Client: Which surface of the target does this binder cover? The target is a gamma-butyrobetaine hydroxylase-like N-terminal domain-containing protein from Pseudomonadota.

Target sequence: MAGLTKDTPLPTAITLHQKSRVLEIAFDDGRSFSLPYEYLRVYSPSAEVRGHGPGQEKLQANKRDVAVERVEPVGSYALKPVFSDGHDSGLYSWDYLHELGMNYETWWADYLAKLDAAGLSRDPQPPSAAPSGSGCGSGSCGCKS

Starting 63-residue minibinder: GRLTFRGPFWVEFKNDEDFRLRFRRGRIEVPYSEDARIYVRDGFTVIRTKYYTIRNRLVRPPQ

Structure prediction before any mutation:
């Protein structure tokens, strides 16, 4: 986050909307944003998503239904959500949450374009449509036991 | 009433009700829950409601 060190807007309220899966955040600059949990998840600031530098970002797919199961405010500067897919390594500073909000339209469109280019989907993988590598027990298979 | 936290805590959600944090002067406020049960377990103050569980690690008060 370039250029927002001394005048970083600070949150006044955060609401976790569990049914709609949206984090609502209000800042002391008068702005507020509604950030879908999926958007937070796919733009997580963790190394698991960003990699070790520019150009190493890992495209996150299948996150449409991700939920937030836990939340931890960290110091006076960040929030750490624990997502239902087990991802808990993203530390969302207040300035990053503001940046996510200010850039939502552009970054969301970019994400969807990247998914489309990769042939990937926002939807969860259906369990019954998964390739049956464990299908040994569904027929008279020749598994050794 | 309100629950006010200075030190580290985290919230585990039990259902799909909205949950709100308010930020005031370096403190975090959580709205009062009339059914709150408070006890100590494994070095944490535990606050349980039908909507959430909060675990707050005991820290020294500011001087």

Consultant: Mainly two strands. Binder strand 2 makes backbone hydrogen bonds with target Glu69 and Val71, and strand 3 with target Thr12, Ile14 and Leu16. All structures and binding effects here are computed, not measured.

Client: What happens with binder edits p.Glu12Leu and p.Phe19Tyr?

Consultant: Glu12, on strand 2, rests against target Arg70, and Phe19, on strand 3, against target Leu16. This design is predicted to bind far worse than the start. No reliable pose emerges; losing an acid beside arginine or adding a hydroxyl beside leucine might be responsible.

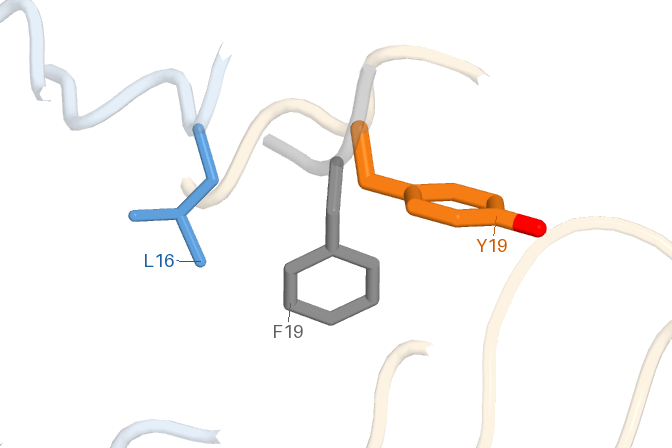
Binder edit p.Phe19Tyr beside target Leu16, with the old side chain gray, the new one orange and the target blue. Throughout, dashed lines are the polar contacts of just the one model drawn; the description keeps to bonds found in a majority of the models.

Client: And p.Asp16Leu with p.Arg22Ala?

Consultant: Loop residue Asp16 lies against target Gln18 and Lys19, while Arg22 on strand 3 grazes target Thr12 and Ala13. The pair ranks far lower than the start. Its placement is uncertain, so contacts cannot explain why.

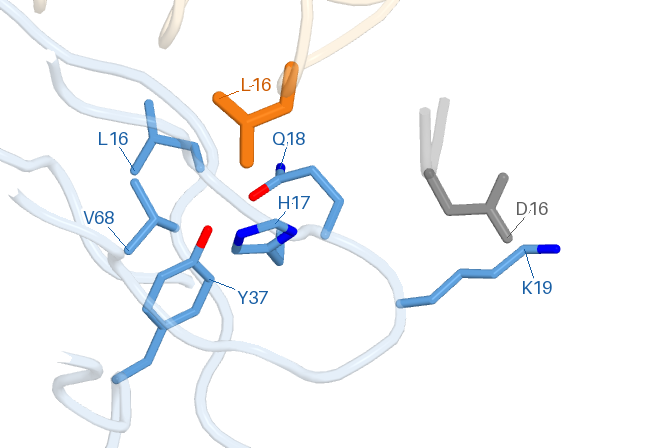
Edit p.Asp16Leu, overlaid on the earlier pose, near target Gln18 and Lys19.

Client: What about p.Glu12Phe and p.Phe23Gln?

Consultant: Glu12 touches target Arg70; Phe23, on strand 3, nestles among target Pro11, Thr12, Ala13, Ile14 and Trp94. This is expected to be a far weaker binder than the start. There is no dependable pose, but polar glutamine plausibly suits that largely hydrophobic patch poorly.

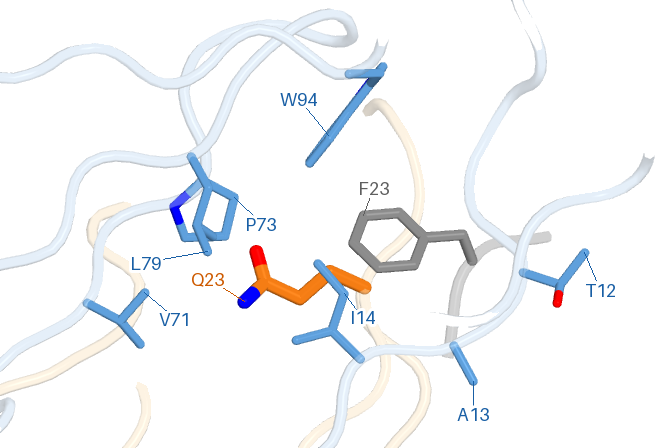
Edit p.Phe23Gln, overlaid on the earlier pose, near target Ile14 and Trp94.

Client: How do p.Glu17Val and p.Pro31Asp fare?

Consultant: Loop residue Glu17 brushes target Leu16 and Gln18; Pro31, on strand 4, has no lasting target contact. The design is predicted to bind better, becoming the best design so far, and both edits carry forward. Neither new residue adds contacts, and packing on target Val68 and Thr15 slips elsewhere, so the interface doesn't explain the gain.

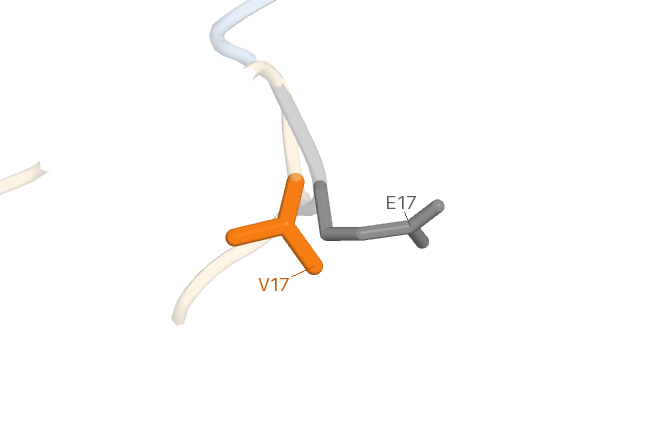
Edit p.Glu17Val, with no target residue near enough to draw.

Client: On that background, p.Arg20Lys and p.Phe23Arg?

Consultant: Arg20, on strand 3, skims target Ile14 and Thr15, and Phe23 covers the target's Trp94 patch. The combination is computed to be unfavorable. Lys20 sits much as before, but Arg23 gains target Leu10 while losing Ala13, Ile14 and Trp94, suggesting that hydrophobic cover matters.

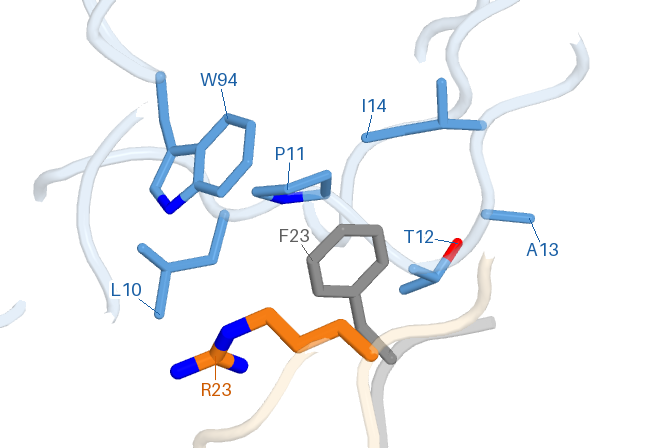
Edit p.Phe23Arg with target Leu10, Ile14 and Trp94.

Client: What do p.Phe19Leu and p.Phe23Leu do?

Consultant: The rings meet target Leu16 and the Trp94 patch, respectively. Replacing both is predicted to weaken binding greatly against the best design so far. Backbone bonds persist and Leu23 keeps the same neighbors, but Leu19 loses its packing against Leu16. The smaller side chains probably fill these sites less well.

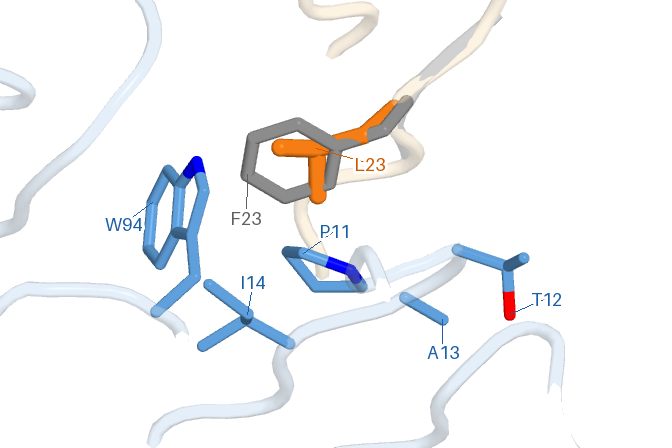
Edit p.Phe23Leu with target Pro11, Ile14 and Trp94.

Client: And p.Glu12Asp with p.Leu21Met?

Consultant: Glu12 leans on target Arg70, and Leu21, on strand 3, on target Ile14. This design ranks higher, so both edits are kept. Asp12 forms a salt bridge with Arg70, while Met21 retains the Ile14 contacts, though binder Phe13 loses touch with target Leu16. The shorter acid may position its charge better, but either edit could contribute.

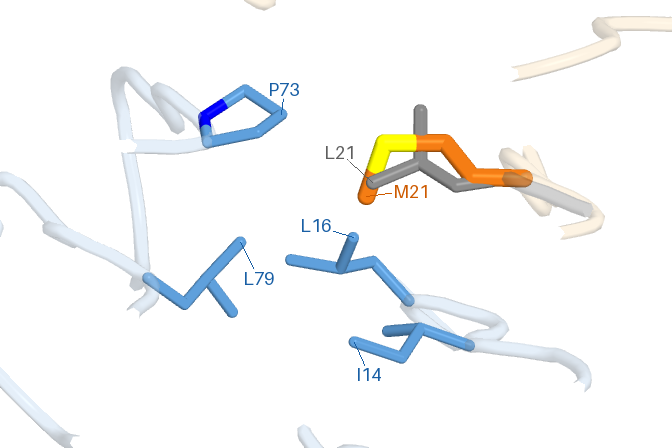
Edit p.Leu21Met among target Ile14, Leu16, Pro73 and Leu79.

Client: How about p.Asp12Trp and p.Asp18Tyr?

Consultant: Asp12 holds that salt bridge, and Asp18, on strand 3, hydrogen-bonds to target His17. The result is expected to be a much weaker binder than the best design so far. It cannot be placed reliably, perhaps because bulky aromatics disrupt both polar pairings.

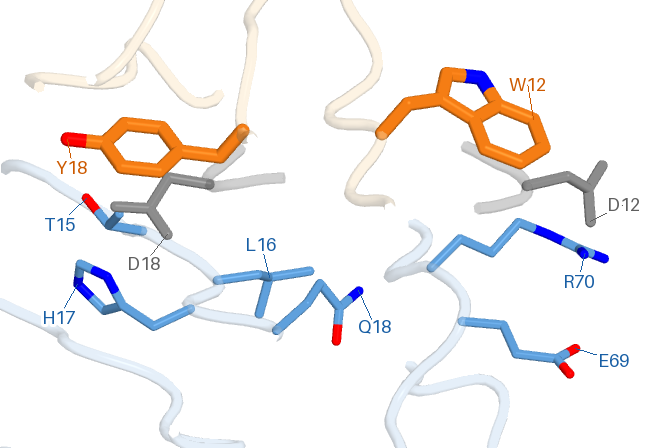
Edits p.Asp18Tyr and p.Asp12Trp near target His17 and Arg70.

Client: What of p.Phe13Pro and p.Met21Phe?

Consultant: Phe13, on strand 2, touches target Gln18, Arg70 and Val71 and bonds to the Glu69 backbone; Met21 meets target Ile14. These edits are computed to be strongly unfavorable. No trustworthy pose results, though proline lacks an amide hydrogen and could break the strand pairing.

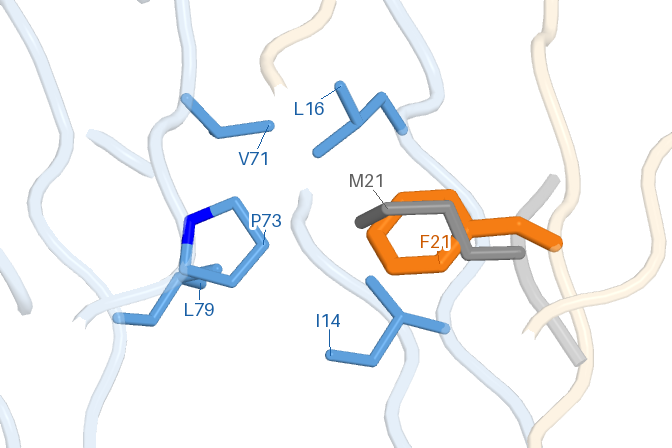
Edit p.Met21Phe near target Ile14, Val71 and Pro73.

Client: And p.Trp10Tyr with p.Asp16Leu?

Consultant: Trp10, on strand 2, lies across target Arg70 and Glu72, and Asp16 beside target Gln18 and Lys19. The design ranks about level with the best design so far, which stays. Both replacements keep those contacts. Leucine seems tolerable here, hinting that its earlier pairing suffered from p.Arg22Ala, although the backgrounds differ.

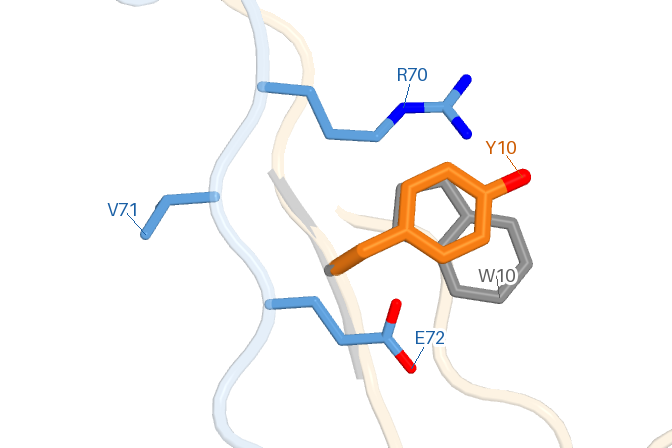
Edit p.Trp10Tyr beside target Arg70 and Glu72.

Client: What follows from p.Trp10Arg and p.Phe13Val?

Consultant: Trp10 covers target Arg70 and Glu72, while Phe13 spans from target Gln18 to the Val71 strand. This design is predicted to bind far worse. Arg10 brings positive charge close to Arg70, and Val13 keeps its backbone bond but packs only against Gln18. Repulsion and lost packing may both count.

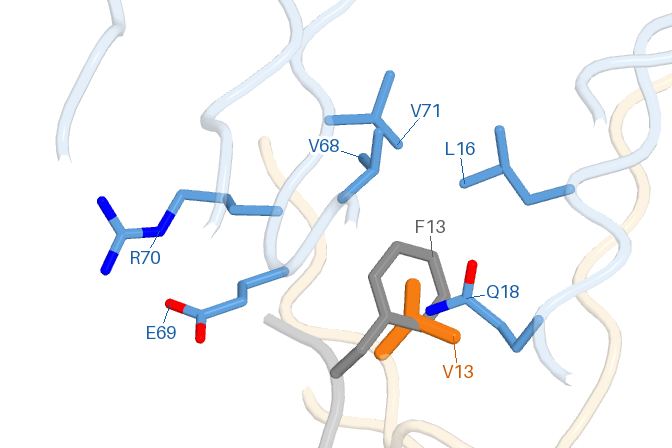
Edit p.Phe13Val with target Gln18, Glu69 and Val71.

Client: How do p.Val11Ile and p.Ile28Tyr compare?

Consultant: Val11, on strand 2, pairs with target Val71; Ile28, on strand 4, rests on target Pro73. The design ranks lower than the best design so far. Both contacts survive and others appear elsewhere, leaving the loss unexplained, though crowding is possible.

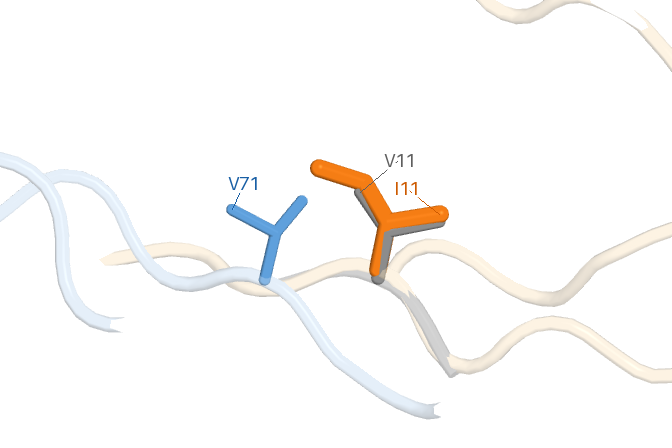
Edit p.Val11Ile beside target Val71.

Client: And p.Asp12Arg with p.Met21Phe?

Consultant: Asp12 pairs its charge with target Arg70, and Met21 sits against target Ile14. Together the edits are predicted to weaken binding sharply. Arg12 replaces the salt bridge with neighboring positive charges, a likely penalty. Phe21 additionally reaches target Pro73, but binder Phe23 loses target Ala13, so the ring may disturb nearby packing.

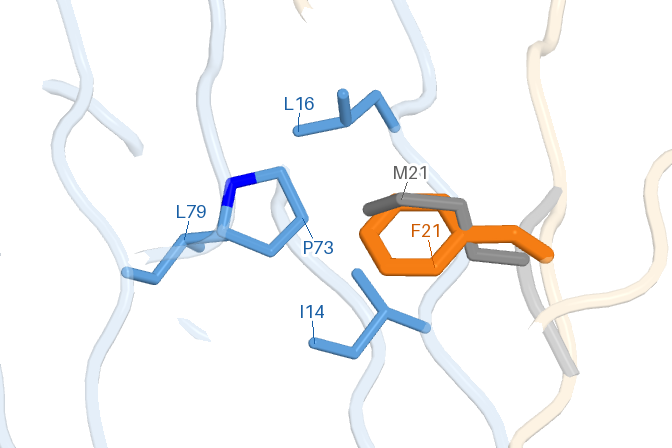
Edit p.Met21Phe among target Ile14, Leu16, Pro73 and Leu79.

Client: What about p.Asp16Tyr and p.Ile28Ala?

Consultant: Asp16 adjoins target Gln18 and Lys19, and Ile28 covers target Pro73. A far weaker binder is expected. Tyr16 keeps the same partners, whereas Ala28 has no stable target contact. Uncovering Pro73 may be costly, though tyrosine could share the blame.

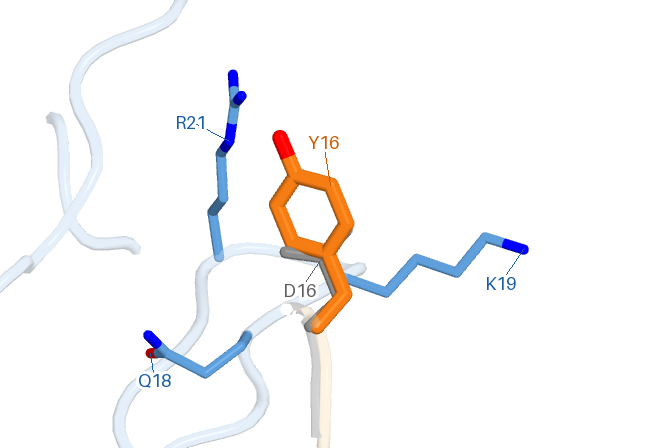
Edit p.Asp16Tyr near target Gln18, Lys19 and Arg21.

Client: And p.Asp16Trp with p.Arg20Tyr?

Consultant: Asp16 contacts target Gln18 and Lys19, and Arg20 lies on target Thr15. This ranks far lower than the best design so far. Trp16 loses Lys19, while Tyr20 adds target Ala13. The loop may accommodate a large ring poorly, but these modest shifts hardly explain the drop.

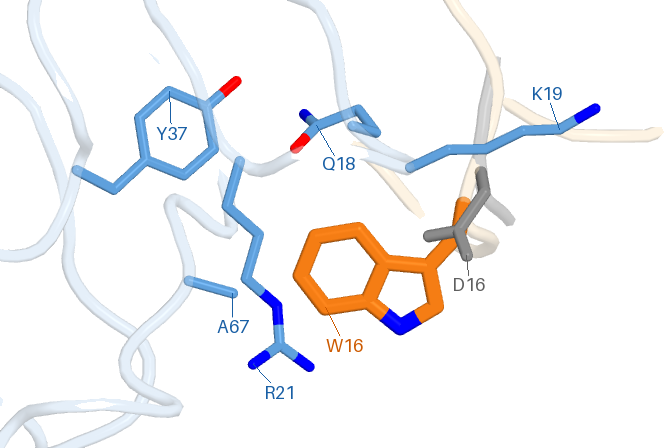
Edit p.Asp16Trp near target Gln18, Lys19 and Tyr37.

Client: What happens with p.Asp16Pro and p.Arg27Val?

Consultant: Asp16 again meets target Gln18 and Lys19; Arg27, on strand 4, makes no persistent target contact. The pair is predicted to strengthen binding, and both edits are kept. Pro16 retains those neighbors and Val27 stays clear of the target. Binder Phe13 and Phe19 regain packing on target Leu16, although Phe13 leaves Arg70. Proline may stiffen the loop, and valine may favor the strand.

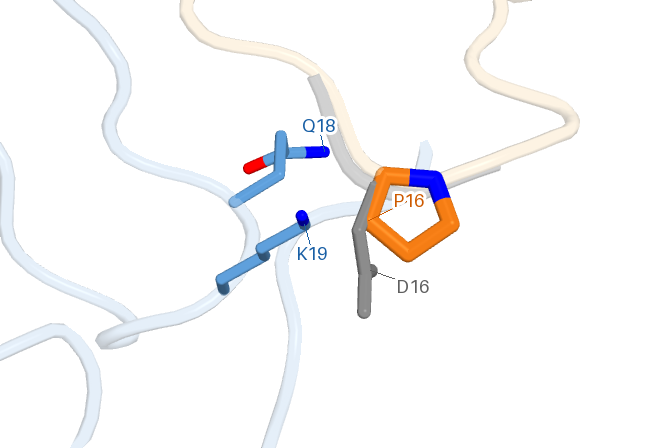
Edit p.Asp16Pro beside target Gln18 and Lys19.

Client: Which design is best overall?

Consultant: That one, carrying p.Glu12Asp, p.Asp16Pro, p.Glu17Val, p.Leu21Met, p.Arg27Val and p.Pro31Asp. It is predicted to bind far better than the start, with a confidently modelled interface.

Final sequence: GRLTFRGPFWVDFKNPVDFRMRFRRGVIEVDYSEDARIYVRDGFTVIRTKYYTIRNRLVRPPQ

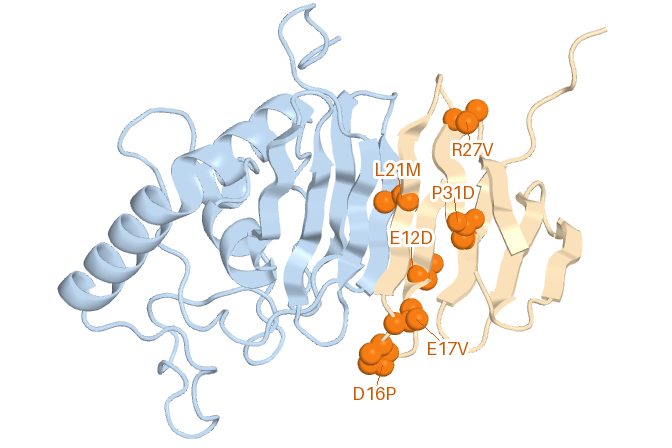
The final complex, with the target pale blue, the binder pale orange and side chains differing from the start as orange spheres.

Client: So what does this target want from a binder?

Consultant: The predictions favor two backbone-paired strands with well-fitted hydrophobic side chains: binder Phe13 and Phe19 around target Leu16, Phe23 on the Trp94 patch, Met21 on Ile14 and Val11 on Val71. Binder Phe9 and Ile28 cover target Pro73. They also favor an aromatic at binder position 10, aspartates at 12 and 18 facing target Arg70 and His17, and proline at 16.

They disfavor positive charge near target Arg70, proline at binder position 13, losing the rings at 13, 19 or 23, phenylalanine at 21, and alanine or tyrosine at 28. Because the edits come in pairs, each single-position preference remains an inference.